The target is a DUF2730 family protein from Sphingobium.

Target sequence: MSSGGAFPAILALMLSAANMLWTWHAKSQSAAADRVKKVEEGQGELENRVLKLEADFRHLPTKEDLSAVSLQVERVLGKVSKQESEITSVARTVNRIDDYLREKA

Starting binder sequence: MIEVLEEAEKRLKKPIKPLKKQMKRLTKNFVKASSSSSSSDEELPDLILFSIAFFLLVMPIQEAENNIEELEELREEVEELEKRA

Predicted complex (target, then binder):
């Protein structure tokens, strides 16, 4: 059975995934370190801190700050819990595929 | 609050190393299976399975690293708030 459309599509998908993974890894190391370091130290952080201190002096919204952070913490913890479950499921599925490939070898 | 964030970070970092190790093992097994190939029908399903498994491993590693970055940002914010309090 010849299916001319499936082979190129699967190959292209696999190459795209590999390329994206390598590009993402390389970009994360070199580009992010260079740009983030310069921008964060030189431009935004100091001014942001000064504005925040002035607001705190006039009106100390400690409760509001804690509420906002607590919501974000709970949101991220929920994401972490979901991620742990997904990792466990993926590991099981990959183990089955790995066992299959090992048996054929 | 910082303790909770550190624990969550540890829980995400813990499986990254075994996942990368499993990815190496999967690749090694695929190369072995490819070297001893028996027919073209078997080679296509094996390539599809390898691609699915490889992609399945990459996705959670990438998501875990992103979530770790979010946790680090939140930890810094919590540390600032504790410092002010």
């Amino acid at each position: 059975m010849s299916s001319g459309g499936a082979f190129p599509a699967i190959l292209a998908l696999m190459l795209s995934a590999a390329n994206m993974l390598w590009t993402w890894h390389a970009k994360s190391q070199s580009a992010a370190a260079d740009r983030v370091k310069k921008v964060e130290e030189g431009q935004g952080e100091l001014e942001n801190r000064v504005l925040k201190l002035e607001a705190d002096f006039r009106h100390l919204p400690t409760k509001e700050d804690l509420s906002a952070v607590s919501l974000q913490v709970e949101r991220v913890l929920g994401k972490v819990s979901k991620q742990e479950s997904e990792i466990t499921s993926v590991a099981r599925t990959v183990n089955r595929i790995d066992d299959y490939l090992r048996e054929k070898a | 609050m910082i303790e909770v964030l550190e624990e969550a970070e540890k829980r995400l970092k813990k499986p990254i190393k075994p996942l990368k190790k499993q990815m190496k093992r999967l690749t090694k097994n695929f190369v072995k299976a490819s070297s001893s190939s028996s027919s073209s029908d078997e080679e296509l399903p094996d390539l599809i399975l390898f691609s699915i498994a490889f992609f399945l491993l990459v996705m959670p590693i990438q998501e875990a690293e992103n979530n770790i970055e979010e946790l680090e940002e939140l930890r810094e914010e919590v540390e600032e708030l504790e410092k002010r309090a």

All structures and binding changes described here come from computational prediction of each variant's interface, not from measurement.

The first candidate carries R84A, in helix 2 of the binder, and is computed to be neutral relative to the starting design. Neither sequence is placed on the target with confidence, so no contacts can be compared. The starting design remains the reference.

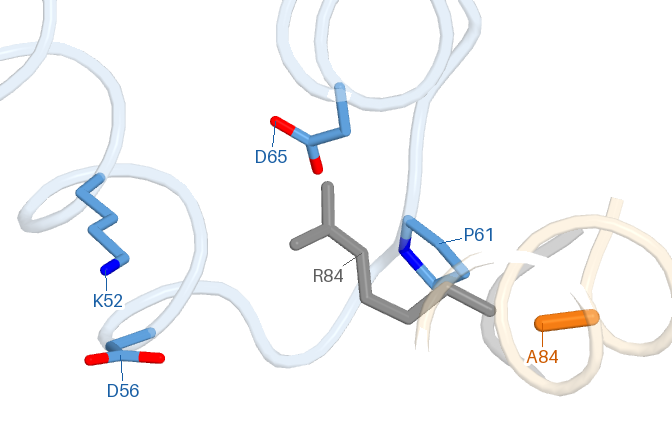
Binder mutation R84A near target K52, D56, P61 and D65, with the old side chain in gray, the new one in orange and target residues in blue. These views use one predicted model apiece and draw its polar contacts as dashes; the text counts only contacts that most of the models share.

L12H/F30A/L56F/V58P, which changes two positions in each binder helix, is computed to be unfavorable. There is no reliable pose before or after, so contacts offer no explanation. Removing hydrophobic side chains from helix 1 and putting a proline in helix 2 could destabilize the binder, but their effects cannot be separated.

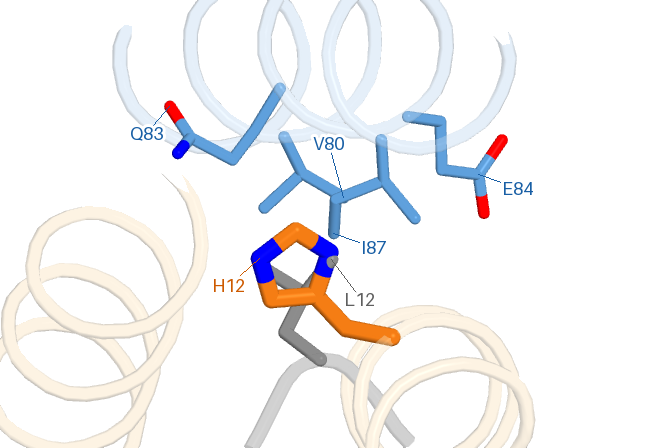
Binder mutation L12H with target V80, Q83, E84 and I87.

For R11E/Q22R/E77T, the computed effect is neutral. The candidate reverses one charge and adds another in helix 1, and removes an acid from helix 2. Its placement on the target is still uncertain, and the reference is unchanged.

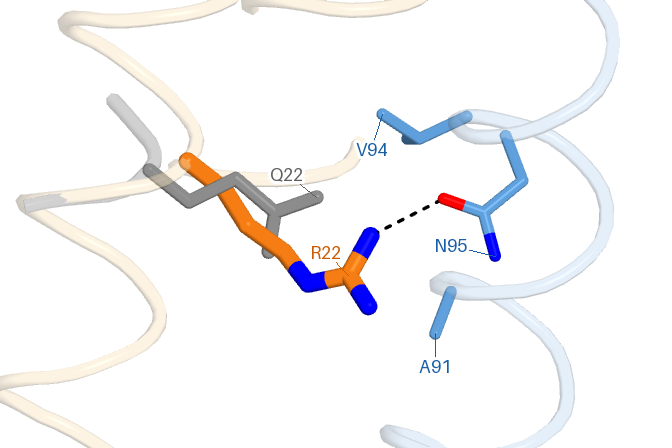
Binder mutation Q22R with target A91, V94 and N95.

E42W/Q62V/R84N, all in helix 2, is also computed to be neutral. Two added hydrophobic side chains and a second replacement of binder R84 produce no well-defined complex, and none is kept.

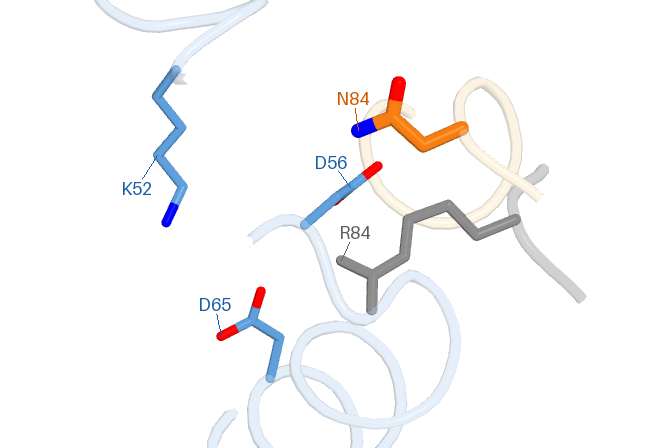
Binder mutation R84N with target K52, D56 and D65.

D46I/I48D/E63K/N67I, again confined to helix 2, is computed to be favorable and becomes the reference. The binder now has a defined position along the target's C-terminal helical region. Binder I46 rests against target L101, and binder I67 lies against target K79 and Q83, whose side chains offer nonpolar stems beneath their polar tips. Binder K63 touches target Q83 and forms a salt bridge with target E86, which the original glutamate would be expected to repel. Binder D48 makes no consistent contact. The set plausibly works by putting hydrophobic groups on the binding face and an acid away from it, although no single mutation can be credited.

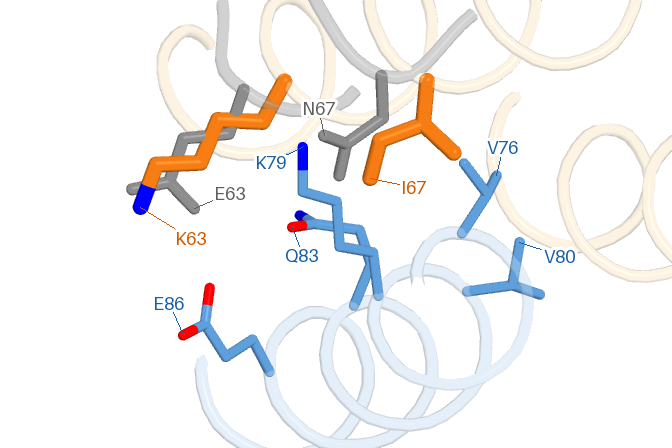
Binder mutations N67I and E63K with target V76, K79, V80, Q83 and E86.

The next candidate, L19A/A53D/P60L/K63Q, is computed to be unfavorable, and the pose becomes uncertain. In the reference, binder L19 of helix 1 meets target I87. In helix 2, A53 sits against target V94 and I97, P60 touches target V90 and makes a backbone hydrogen bond to target Q83, and K63 pairs with target E86. An aspartate against two hydrophobic residues is a likely liability, since burying a charge is costly. The shortened side chain at 19 and the bulkier one at 60 may also contribute.

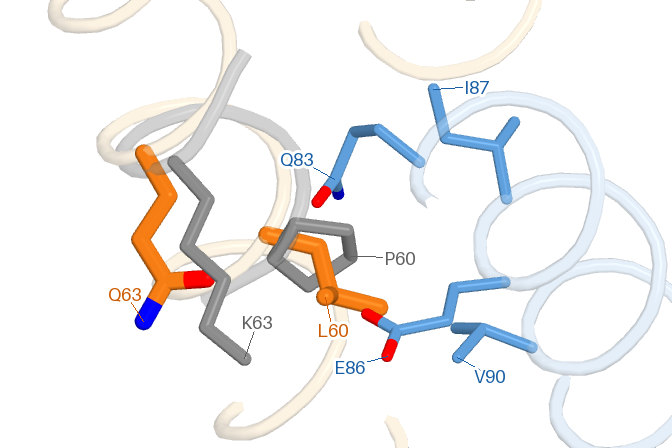
Binder mutations P60L and K63Q, overlaid on the reference pose, with target Q83, E86, I87 and V90.

N29D/L56M is computed to be favorable and is carried forward. In helix 1, N29 hydrogen-bonds to target D98 and touches target R102. D29 instead forms a salt bridge with R102, at the price of lying near the like charge of D98. In helix 2, L56 contacts target V94, whereas the more flexible M56 reaches target V90 and T93. Binder L26 also gains a contact with target V94, and binder A33 with target L101. The new ion pair, the rearranged hydrophobic packing or both could account for the gain.

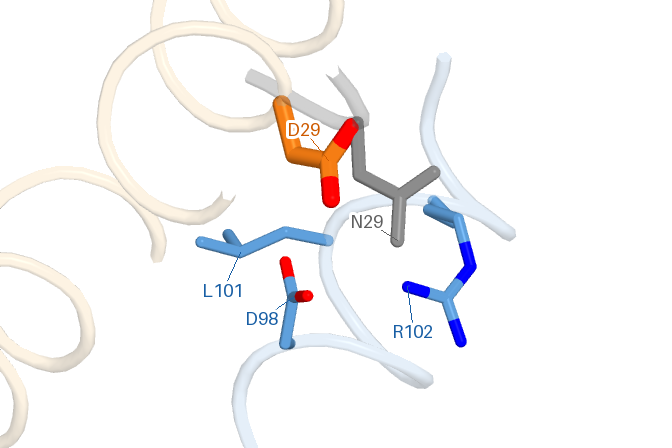
Binder mutation N29D with target D98, L101 and R102.

The single mutation L74T, in helix 2, is computed to be neutral. The leucine lies across target Q72, V73 and V76, while the threonine keeps only the V73 packing and hydrogen-bonds to Q72. Elsewhere, binder L44 picks up target F7, and binder L81 picks up target D65 and L66. These gains may offset the smaller hydrophobic surface. The reference retains L74.

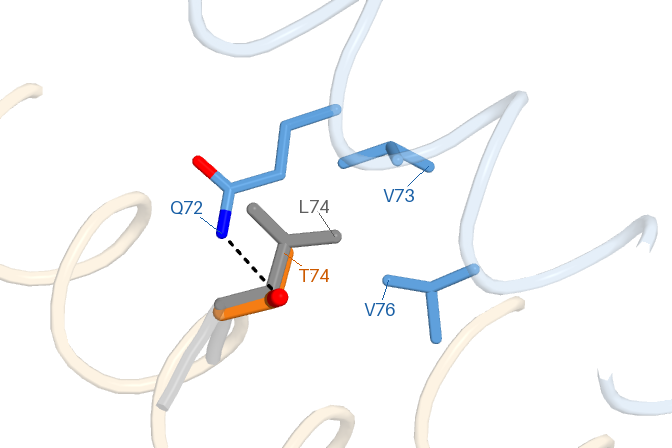
Binder mutation L74T, with the reference overlaid on the new pose, and target Q72, V73 and V76.

L19W/L26W/L81F is computed to be strongly unfavorable, leaving no dependable pose. All three leucines face the target in the reference: L19 at I87 and L26 at V94 and D98 from helix 1, and L81 at P61 and V69 from helix 2. The replacements are still hydrophobic but are larger and more rigid. This suggests that at least one site lacks room for an aromatic ring.

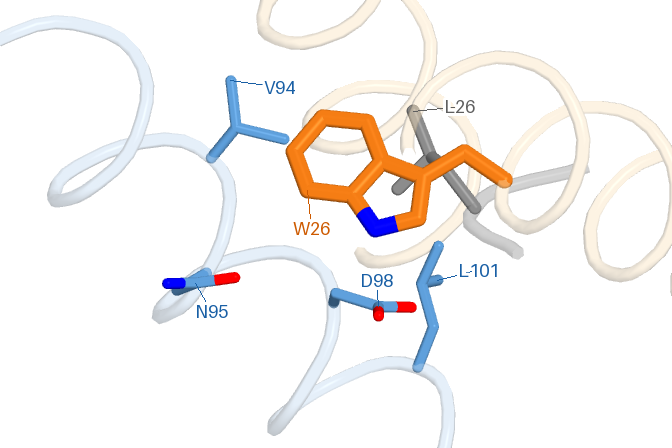
Binder mutation L26W, overlaid on the reference pose, with target V94, N95, D98 and L101.

With R11M/L19M/E70N/L74E, the computed change is again strongly unfavorable, and the binder cannot be placed reliably. The mutations remove the binder's side of two salt bridges, R11 in helix 1 with target E84 and E70 in helix 2 with target K79. They also alter the side chain facing target I87 and put an acid where binder L74 covers target V73 and V76. Threonine is tolerated at 74, so any penalty there probably comes from the charge or length of glutamate rather than from losing leucine.

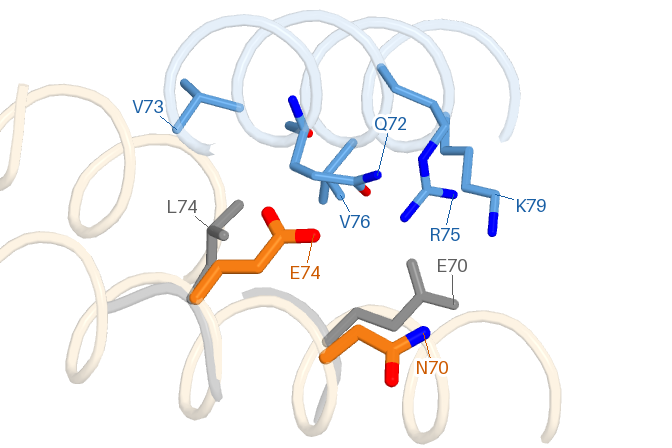
Binder mutations L74E and E70N, overlaid on the reference pose, with target Q72, V73, R75, V76 and K79.

L12F/L19E/F30L/P60K is computed to be strongly unfavorable as well, with no trustworthy pose. In the reference, binder L12 fits against target V80 and Q83, while binder F30 only grazes target L101. Binder L19 and P60 face target I87 and V90, respectively, and the candidate brings a charge to each of these nonpolar sites. That is a plausible cause, as is crowding by F12. Alanine, tryptophan, methionine and glutamate at binder position 19 all occur in unfavorable candidates, but never alone.

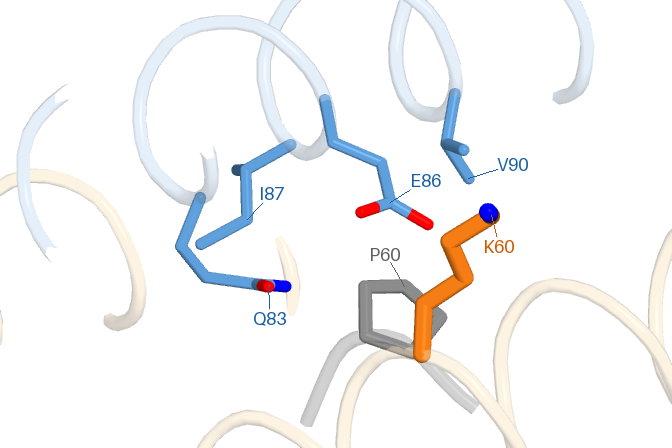
Binder mutation P60K, overlaid on the reference pose, with target Q83, E86, I87 and V90.

A neutral effect is computed for K63H/E70Q/E77Y, in helix 2, and the reference stands. Binder H63 loses the salt bridge to target E86 and only brushes target Q83. Binder Q70 exchanges the salt bridge to target K79 for a hydrogen bond, and Y77 contacts target V69 as E77 does. Neither ion pair appears indispensable, unless the tyrosine compensates for their loss.

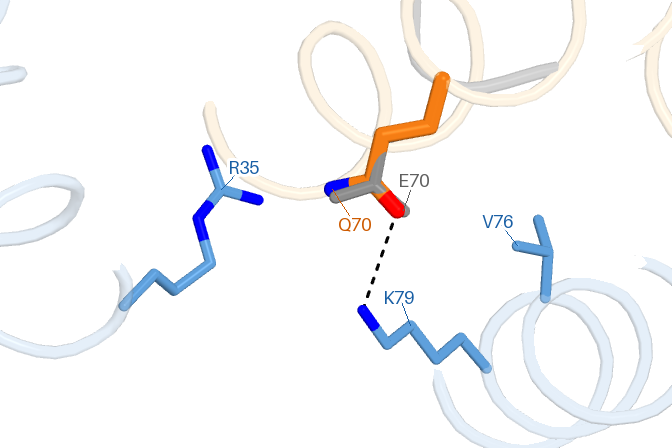
Binder mutation E70Q, with the reference overlaid on the new pose, and target R35, V76 and K79.

S36K, in helix 1, is computed to be favorable and gives the new reference. Serine and lysine both touch A105, the last residue of the target sequence. Elsewhere, binder Q22 gains packing with target A91, while binder R25 loses its salt bridge to target D98. The gain belongs to this one mutation, but the contacts do not clearly explain it. Lysine's greater helix propensity is one possible contribution.

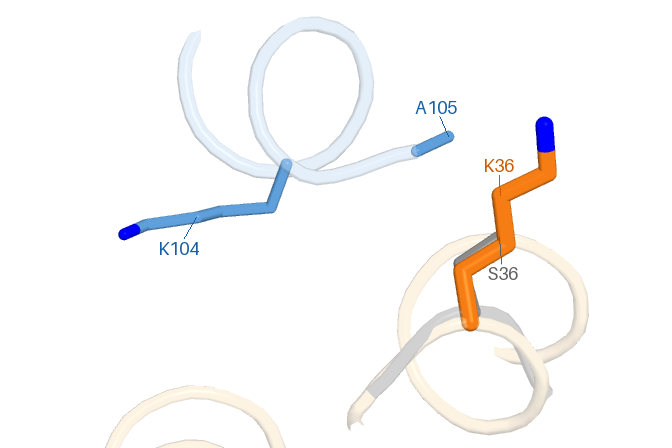
Binder mutation S36K, with the reference overlaid on the new pose, and target K104 and A105.

The combination K32E/F50Y/K63R is computed to be unfavorable. In helix 1, K32 has only a marginal contact with target A105, and E32 has no consistent one. In helix 2, Y50 reaches target L101, which F50 does not, and R63 forms a salt bridge with target E86 in place of the lysine's packing on target Q83. Binder L49 also gains target I97 and L101. However, binder Q22 loses its packing and hydrogen bond with target A91, and binder L26 loses target V94. The losses along helix 1 may outweigh the gains along helix 2.

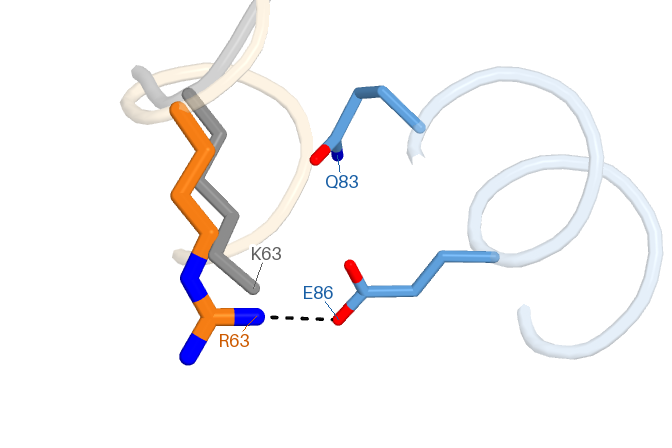
Binder mutation K63R, with the reference overlaid on the new pose, and target Q83 and E86.

L26M/L44V/L47H/A53G is likewise computed to be unfavorable. Binder M26 keeps the leucine's contacts with target V94 and D98, and position 44 has no stable contact in either form. Binder H47 loses the contact that L47 makes with target A6, and G53 hardly reaches target V94 and I97, which the alanine methyl group meets directly. Binder D29 also loses its packing on target D98. A new contact between binder L19 and target A91, and the restored salt bridge between binder R25 and target D98, evidently do not compensate. Glycine at 53 is a reasonable suspect, because it both thins the packing and tends to weaken a helix.

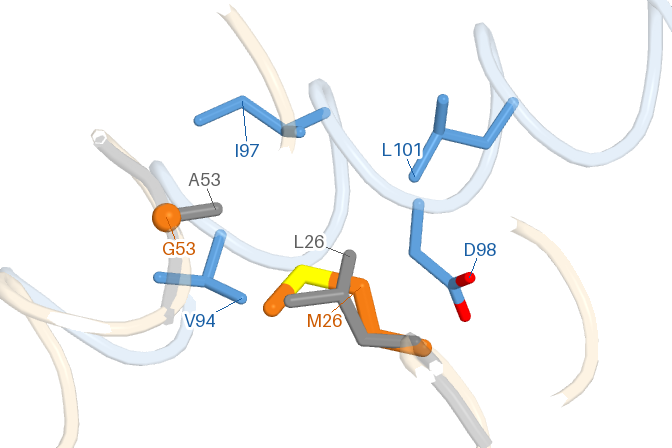
Binder mutations L26M and A53G, with the reference overlaid on the new pose, and target V94, I97, D98 and L101.

Q22L/P60A/A64S is computed to be favorable and is adopted. In helix 1, Q22 contacts target A91 and V94 and hydrogen-bonds to target N95 and the A91 backbone. L22 gives up those hydrogen bonds and lies against V94 and N95. Binder R25 now hydrogen-bonds to N95 and pairs with target D98, while binder L26 extends to target L101. In helix 2, A60 preserves the proline's contact with target V90 and its backbone hydrogen bond to target Q83, and should suit a helix better. S64 adds a hydrogen bond to Q83, where A64 only skims target Q83 and I87. Any of the three mutations could underlie the gain.

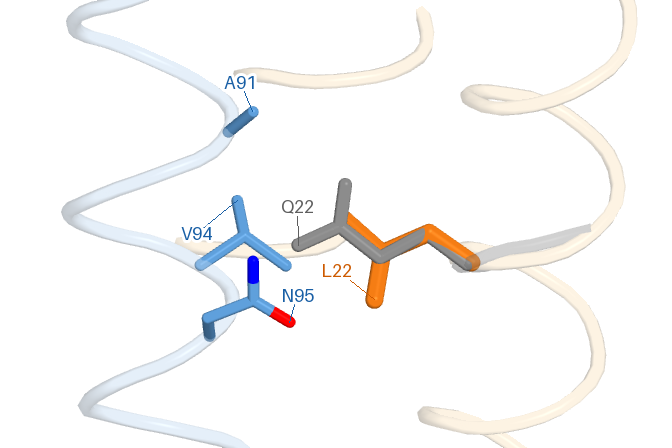
Binder mutation Q22L with target A91, V94 and N95.

The best design overall combines Q22L/N29D/S36K/D46I/I48D/L56M/P60A/E63K/A64S/N67I. It is computed to be far more favorable than the starting design and has a confidently predicted interface.

Final binder sequence: MIEVLEEAEKRLKKPIKPLKKLMKRLTKDFVKASSKSSSSDEELPILDLFSIAFFMLVMAIQKSENIIEELEELREEVEELEKRA

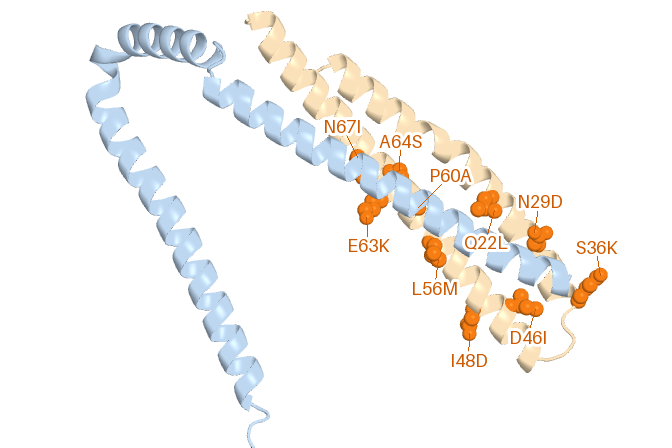
The final complex, with the target in pale blue, the binder in pale orange and side chains that differ from the start as orange spheres.

The predictions favor a binder that lays two helices along the target's hydrophobic stripe of V69, V73, V76, V80, I87, V90, V94, I97 and L101. Aliphatic side chains suit this surface: leucine at binder positions 12, 19, 22, 26, 49, 57, 71, 74 and 81, isoleucine at 46 and 67, and methionine at 56. Alanine fits the close approaches at 53 and 60. Most of these preferences are inferred from contacts and grouped mutations.

Along the edges, the modelled interface pairs binder R11 with target E84, R25 with target D98, D29 with target R102, K63 with target E86 and E70 with target K79, although the last two appear replaceable. Binder S64 supplies a hydrogen bond to target Q83, and lysine is favored over serine at binder position 36. The predictions argue against candidates that put charges on the hydrophobic stripe (binder positions 19, 53, 60 and 74), swap its contacting leucines for aromatic residues, or reduce binder A53 to glycine.